Engineer: The target is a DUF2155 domain-containing protein from Zoogloeaceae, possibly just one domain of it: MKPLLPAVLSALLPFTADAAPRIVCHTHYNGESQAHVVRPVATPYGTEGITLGERFVFRVVFQDRPADIAAVKVLTSVLPDEGPPQPVHQATYRWPVAAGPQPEGQGFTGLQQVFEPTYNGHLEYWCKAFGRARR

The starting binder is a nanobody: EVQLVESGGGLVQAGESLRLSCAASGSISSNSFFGWYRQPPGKQREGVAAINYNDYTTYAESVKGRFAISKANAKNTVYLQMNSLRPEDTAVYYCKVAGDTRAYWGQGTQVTVSS

Predicted starting complex, target first:
């Protein structure tokens, strides 16, 4: 009876550690589709936005800890020809995000549409989460 | 603060080429949009060519196949190669950079194409 040797070593098969959590947001604007990978940040300050065409600033703030503030925030602003960006959309999702059924593989956000009236801009986006929350 | 300086404009004959440059001073996010616009005499400013942070390029239909936009990130510079120029390409050409905190415009460079 040596039950520890082979079975224990087999139990030590490398667990592929869950990949670090990340958010992938897919945007569609003006005929152009893109994917944006977002990783957790310790502080929301200084999170860089992504310009979509000349018209939208798309920003995702992903904090995966501590649990009381853990969230994914999606912020979209109109970028005028002059002056600062003007917020037009914000969505907040608690982290960890819902793991239930999601329509058409469009992630925890579903398909989102952002309209802005000044330039008749229309942005579509949807985001998926990958990797698992640990702790 | 970012300042944009266009150069490379001038007077050319139809069928010739010009290369416009737009040099940016200051810090520009690698996530920025870069575009060339033009204003023909007596007309509204119109988009000509753009390059996104993922290097996707778009062109106005009237310039497809003749113009090419490119960027040199190490030099903070965007280029517009304009080939097979036509009199209707005559305009003031403007560079635009759209970053996440604001858009910036150059002061423009004149391109005149004589027949």
């Amino acid at each position: 009876m040596k039950p520890l040797l082979p079975a224990v070593l087999s139990a030590l098969l490398p667990f592929t550690a869950d990949a670090a959590p990340r958010i992938v947001c897919h945007t569609h604007y003006n005929g152009e589709s893109q994917a944006h990978v977002v990783r957790p940040v310790a502080t929301p300050y200084g999170t860089e936005g992504i310009t979509l065409g000349e018209r939208f600033v798309f920003r995702v703030v992903f904090q995966d800890r501590p649990a009381d503030i853990a969230a994914v925030k999606v912020l979209t602003s109109v970028l005028p020809d002059e002056g600062p960006p003007q917020p037009v959309h914000q969505a907040t999702y608690r982290w960890p995000v819902a793991a239930g059924p999601q329509p058409e593989g469009q992630g925890f956000t579903g398909l989102q549409q952002v309209f802005e009236p000044t330039y008749n801009g229309h942005l579509e986006y949807w985001c998926k989460a990958f990797g698992r929350a640990r702790r | 603060e970012v300042q944009l300086v266009e150069s490379g404009g001038g007077l050319v004959q139809a069928g010739e080429s010009l290369r416009l440059s737009c040099a940016a001073s200051g810090s520009i996010s690698s996530n920025s949009f870069f575009g060339w616009y033009r204003q023909p005499p007596g007309k509204q400013r119109e988009g000509v060519a753009a390059i996104n942070y993922n290097d996707y390029t778009t062109y106005a239909e009237s310039v497809k196949g003749r113009f090419a936009i490119s960027k040199a990130n190490a030099k903070n510079t965007v280029y517009l190669q304009m080939n097979s120029l036509r009199p209707e390409d005559t305009a003031v050409y403007y560079c635009k950079v759209a970053g996440d905190t604001r858009a910036y415009w150059g002061q423009g460079t004149q391109v005149t194409v004589s027949s």

Numbering each chain sequentially, how does the binder sit?

Analyst: Every structure and outcome here comes from prediction, not measurement. In the binder's CDR1, S29 hydrogen-bonds to target E48, N31 pairs backbones with T51, and F33 rests against G53 and E54. CDR2 lies along target E32, Q34, H36 and I50. In CDR3, K96 forms salt bridges with target E54 and D81, and D100 with R59. Framework residues Y37 and W105 hydrogen-bond to target E54 and the D81 backbone, respectively.

Engineer: What's G99M, in CDR3, likely to do to binding?

Analyst: Likely enhance it, so this mutant becomes the baseline. Like the glycine, methionine only grazes target T51, V57 and L79. Binder R102 gains contact with target G83, while A98 loses its backbone hydrogen bond to T51. A side chain here may settle the loop differently, but the direct contacts don't explain the gain.

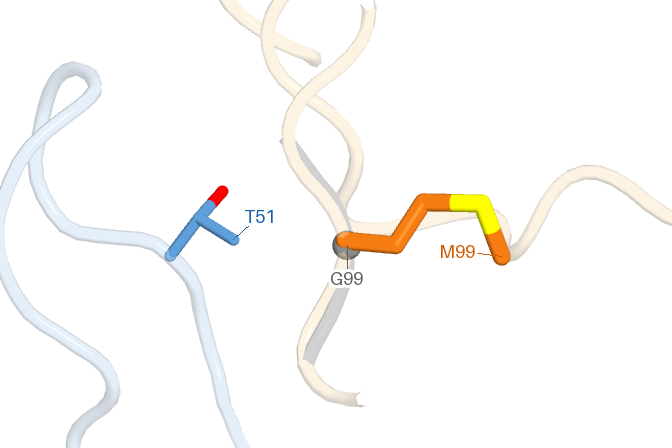
G99M beside target T51, with the old side chain gray, the new one orange and target residues blue. Dashes in these pictures mark polar contacts in a single prediction; the description keeps to bonds found in a majority of the models.

Engineer: Does a mutant with S32Y, Y53N and D100E retain, exceed or fall short of the baseline's binding?

Analyst: It's predicted to fall far short, with no reliable docking. In the baseline, S32 in CDR1 skims target T51, Y53 in CDR2 hydrogen-bonds to Q34, and D100 engages G49 and R59. With all three loops changed, no single replacement can be blamed.

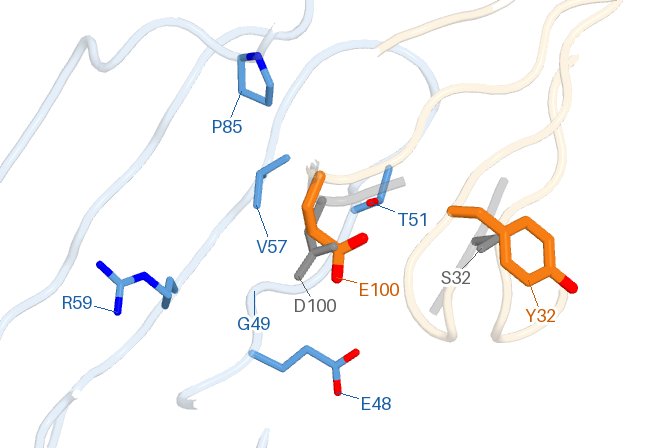
D100E and S32Y near target E48, G49, T51 and R59.

Engineer: What do Y53N and Y56K, both in CDR2, do to the strength of the complex?

Analyst: They strengthen it in the prediction, and both enter the baseline. N53 keeps the hydrogen bond to target Q34 and now leans on I50. K56 lies against target E32 as the tyrosine did; its positive charge may suit that acid, though no salt bridge appears. Binder N31 also gains a hydrogen bond to E48, and D100 reaches V57. The pair shares the credit.

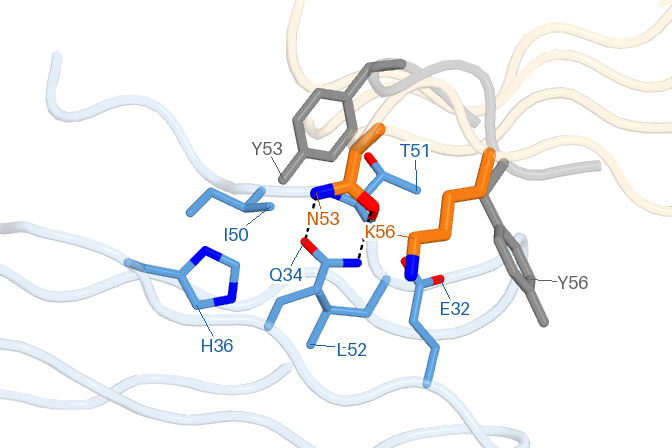
Y53N and Y56K with target E32, Q34, H36 and I50.

Engineer: Would you keep a mutant with N31F and M99G, or drop it?

Analyst: Drop it; predicted binding suffers badly, and the binder has no dependable placement. Phenylalanine cannot reproduce N31's side-chain hydrogen bond to target E48, and a ring might disturb the backbone pairing with T51. M99G also undoes the earlier gain, so both may contribute.

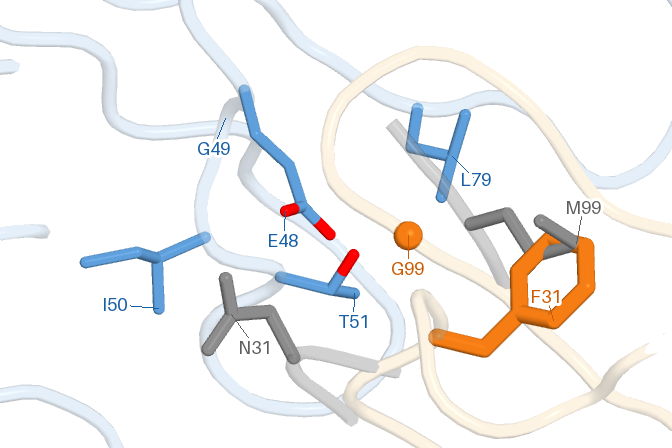
N31F and M99G overlaid on the baseline's pose, near target E48, I50, T51 and L79.

Engineer: Could S32Y alone give the binder a tighter hold on the target?

Analyst: No, the modelled hold is looser. Tyrosine makes no more of target T51 than serine did. Meanwhile, binder N31 loses its backbone pairing with T51, and N52 and N53 lose their hydrogen bonds to E32 and Q34. The extra bulk probably displaces both loops.

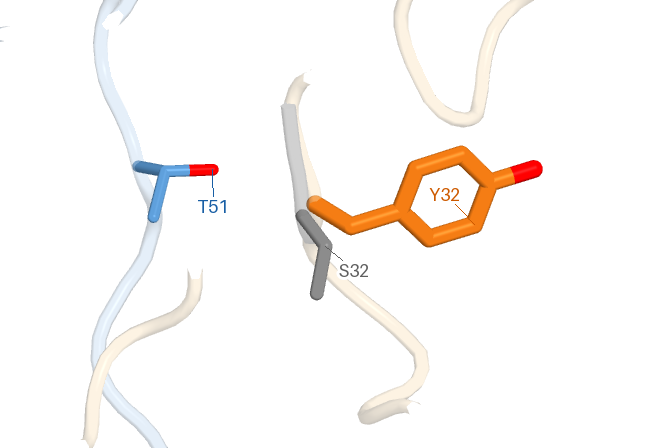
S32Y beside target T51.

Engineer: What's S30G likely to do to binding?

Analyst: Likely nothing, so the baseline stands. This CDR1 serine has no lasting contact with the target, and glycine only brushes E48. There seems little here for the side chain to contribute.

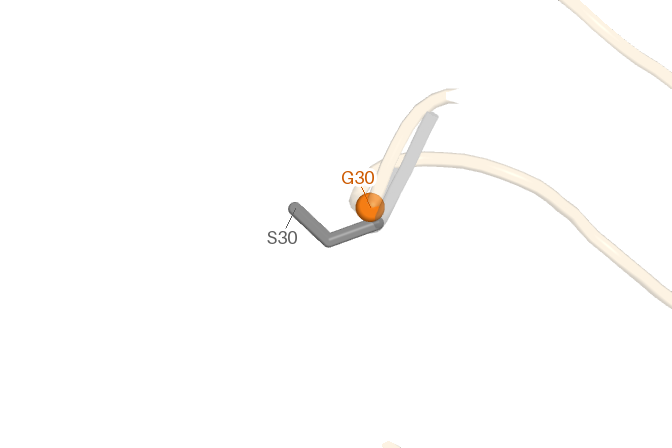
S30G, with no target residue close enough to be drawn.

Engineer: With F33Q, N54S and D100E together, does binding match, exceed or fall short of the baseline?

Analyst: It falls well short in the model, which finds no convincing complex. The binder gives up F33's ring against target G53 and E54, shortens N54 where it meets Q34, and lengthens the acid that pairs with R59. Losing that flat aromatic surface is a plausible cause, but it isn't isolated.

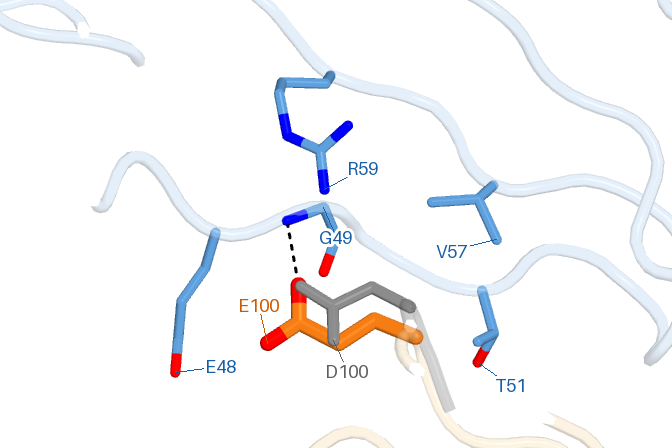
D100E with target E48, G49, V57 and R59.

Engineer: What does T58I do to the strength of the complex?

Analyst: It's predicted to weaken it severely, leaving the binding position uncertain. T58, in CDR2, makes no consistent target contact, so the interface doesn't explain this. Exchanging its hydroxyl for hydrocarbon might disturb the nanobody's own structure.

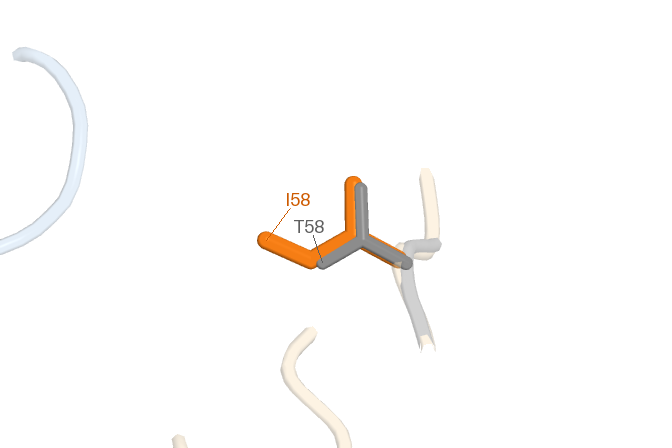
T58I overlaid on the baseline's pose, with no target residue close enough to be drawn.

Engineer: Keep or drop the combination of N31F, A98I and M99T?

Analyst: Drop it; computed binding is far poorer, with no trustworthy arrangement. Binder A98 and M99 have only glancing contacts around target T51 and L79, whereas N31 is closely engaged with E48, I50 and T51. N31F recurs in a large loss, which makes it suspect, although the branched CDR3 side chains could also interfere.

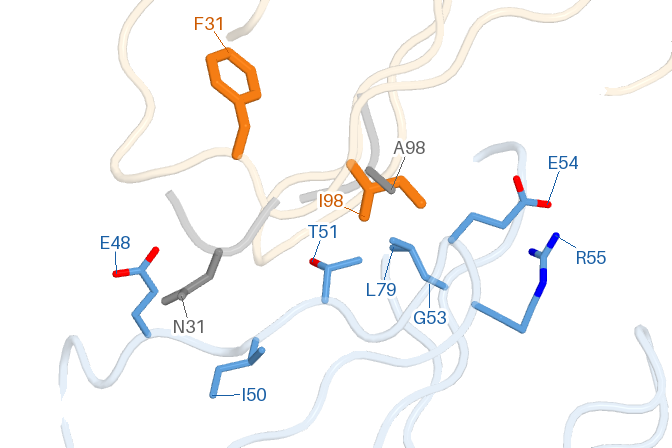
N31F and A98I overlaid on the baseline's pose, near target E48, I50, T51, E54 and L79.

Engineer: Could M99T, D100E and R102G, all in CDR3, tighten the hold?

Analyst: Yes, the predicted hold is tighter, and all three join the baseline. E100 keeps the salt bridge to target R59 and the hydrogen bond to the G49 backbone, and trades contact with V57 for E48, despite their like charges. T99 stays marginal. G102 sits lightly by target L79 and G83 to P85, perhaps letting the loop settle where arginine took up room.

Elsewhere, binder N31 gains packing with E48, N53 with T51, and N54 hydrogen-bonds to E32, while W105 loses packing with D81. Credit can't be divided, but D100E and M99T, both present in earlier losses, are evidently compatible with this setting.

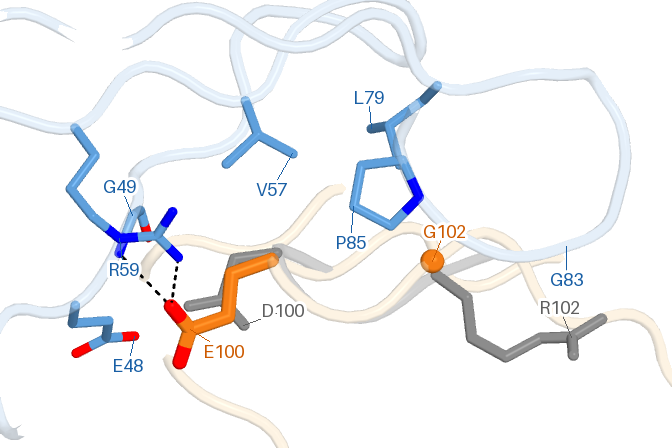
D100E and R102G near target E48, G49, R59, L79 and G83.

Engineer: What's N31W likely to do to binding?

Analyst: Likely diminish it sharply; the model can't place the binder with confidence. The asparagine fits against target E48 and I50 while its backbone bonds to T51. A large, rigid ring probably can't be accommodated there, which would also fit the N31F mutants.

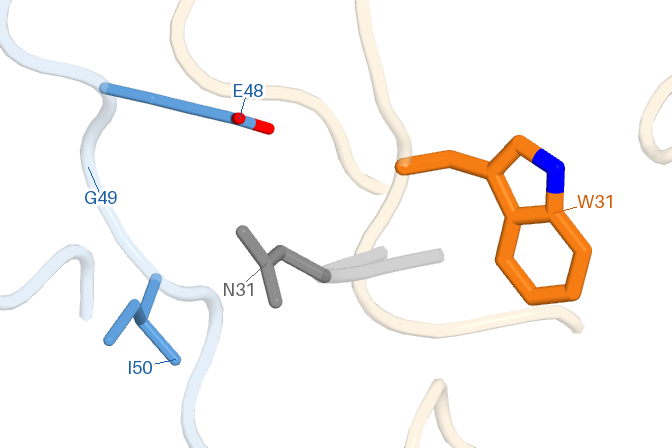
N31W overlaid on the baseline's pose, beside target E48, G49 and I50.

Engineer: Does N31R retain, exceed or fall short of the baseline's binding?

Analyst: It's expected to retain it, and the baseline keeps N31. Arginine only skims target E48 and T51, binder S29 loses its hydrogen bond to E48, and N53 leaves I50. Those contacts don't explain the even result. Perhaps a flexible, positive side chain can bend aside near acidic E48 in a way that rings cannot.

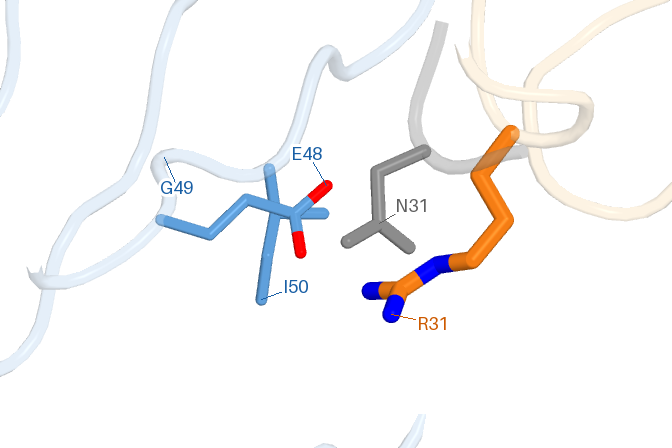
N31R beside target E48, G49 and I50.

Engineer: What do K56R, G102D and A103L do to the strength of the complex?

Analyst: They weaken it greatly in the prediction, and no reliable docking emerges. Binder K56 has only faint contact with target E32. In CDR3, A103 pairs backbones with target G83, with G102 alongside. Aspartate adds negative charge near a loop carrying D81 and E82, and leucine adds bulk. Either could upset that pairing, though neither is tested alone.

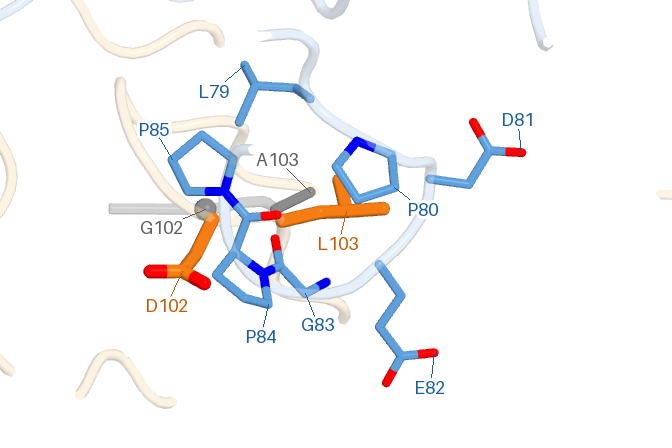
A103L and G102D overlaid on the baseline's pose, along target L79 to P85.

Engineer: Would you keep N53Y with T99N?

Analyst: Drop it; modelled binding suffers. The restored tyrosine covers target Q34, H36 and I50 and hydrogen-bonds to H36 instead of Q34. But binder N52 and N54 both lose their hydrogen bonds to E32, and N54 leaves Q34. N99 is as peripheral as threonine was. The ring may gain contacts at its neighbors' expense, although T99N could contribute.

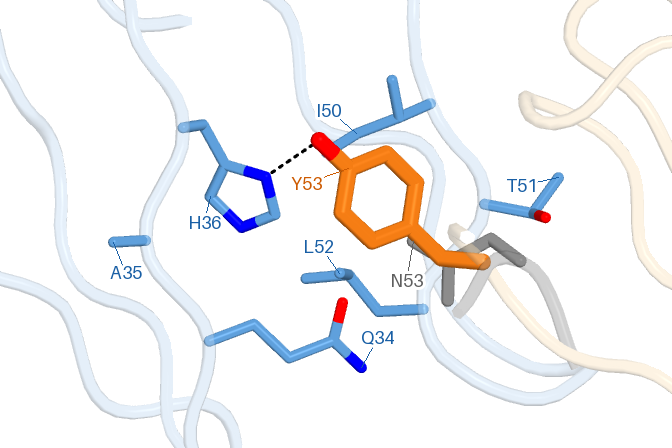
N53Y with target Q34, H36, I50 and T51.

Engineer: Could E100D with G102I give a tighter hold?

Analyst: No, the predicted hold is far looser, with no credible placement. The acid facing target R59 is shortened, and a branched side chain arrives beside L79 and G83. Aspartate worked in earlier baselines, so isoleucine is the likelier culprit. Those baselines also carried a bulky arginine at 102, so shape may matter more than size.

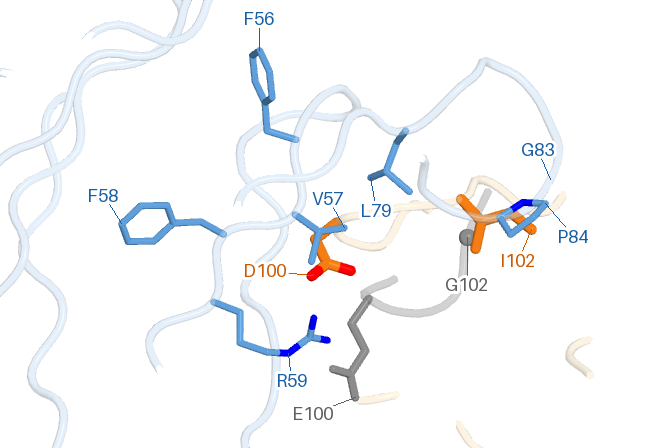
E100D and G102I overlaid on the baseline's pose, near target V57, R59, L79 and G83.

Engineer: What's E100R likely to do to binding?

Analyst: Likely diminish it. Arginine still lies against target E48 and G49, and removes the like-charge pairing with E48. However, the R59 salt bridge and the hydrogen bond to the G49 backbone disappear. Binder A98 gains contact with E54, while N31 loses packing with E48. Complementing R59 appears to matter more than avoiding E48.

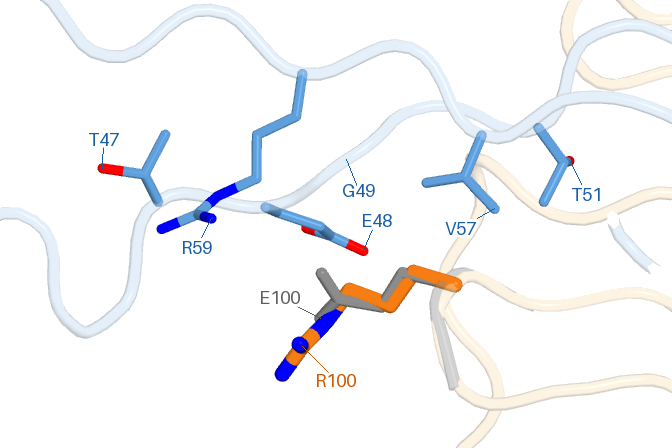
E100R with target E48, G49 and R59.

Engineer: Does N53K match, exceed or fall short of the baseline?

Analyst: It falls far short in the prediction. Lysine keeps contact with target I50 but loses T51 and the hydrogen bond to Q34. Binder N54 switches its hydrogen bond from E32 to Q34, and N31 loses packing with E48. A long, charged side chain seems a poor substitute for a compact amide in this network.

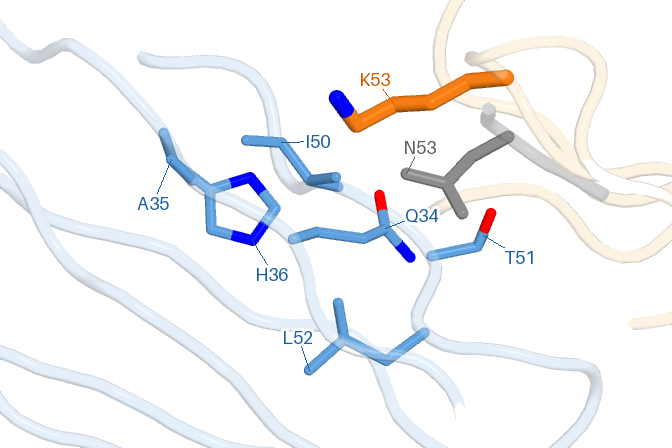
N53K with target Q34, H36, I50 and T51.

Engineer: What does F33L do to the strength of the complex?

Analyst: It's computed to weaken it greatly. Leucine still meets target G53 but no longer E54. Binder N53 also loses Q34 and I50, and N31 loses packing with E48. Glycine leaves the target backbone exposed, and a flat ring probably covers it in a way that supports the neighboring contacts. Hydrophobicity alone seems insufficient.

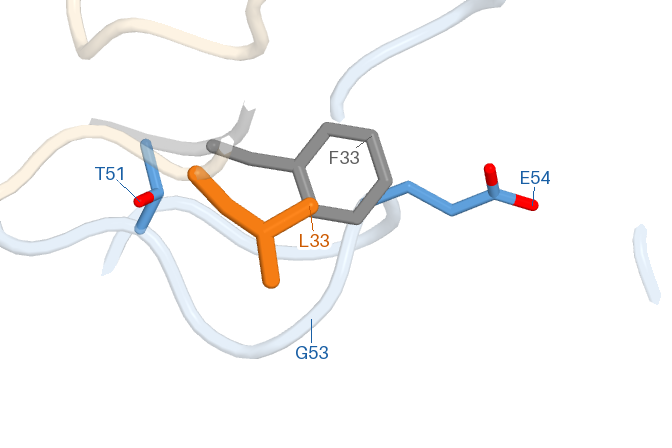
F33L with target T51, G53 and E54.

Engineer: Which design is best overall, and what does this target want?

Analyst: The best carries Y53N, Y56K, G99T, D100E and R102G relative to the start. Its predicted binding is far better, with a confidently modelled interface: EVQLVESGGGLVQAGESLRLSCAASGSISSNSFFGWYRQPPGKQREGVAAINNNDKTTYAESVKGRFAISKANAKNTVYLQMNSLRPEDTAVYYCKVATETGAYWGQGTQVTVSS

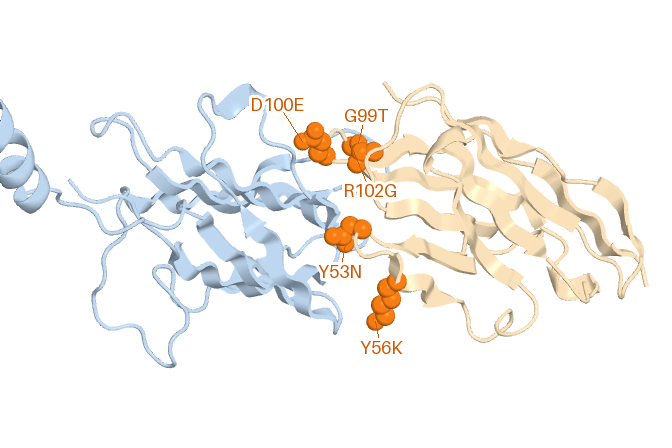
The final complex, with the target pale blue, the binder pale orange and side chains that differ from the start as orange spheres.

Analyst: The predictions favor phenylalanine at binder position 33 over target G53 and E54, and an acid at 100 facing R59. They favor compact amides at 52 to 54 around target E32 and Q34, and asparagine at 31 beside E48 and T51, although arginine is tolerated there. Binder Y37 and K96 hold target E54 in the final model, and A103 and W105 bond to the G83 and D81 backbones. Of these four, only A103 is varied, and never alone.

Glycine at 102 and threonine at 99 belong to the best combination, without individual proof. The predictions argue against aromatic rings at 31 and 32, leucine at 33, lysine at 53, arginine at 100 and isoleucine at 58. More tentatively, they disfavor tyrosine at 53 and acidic or branched side chains where 102 and 103 meet the target loop.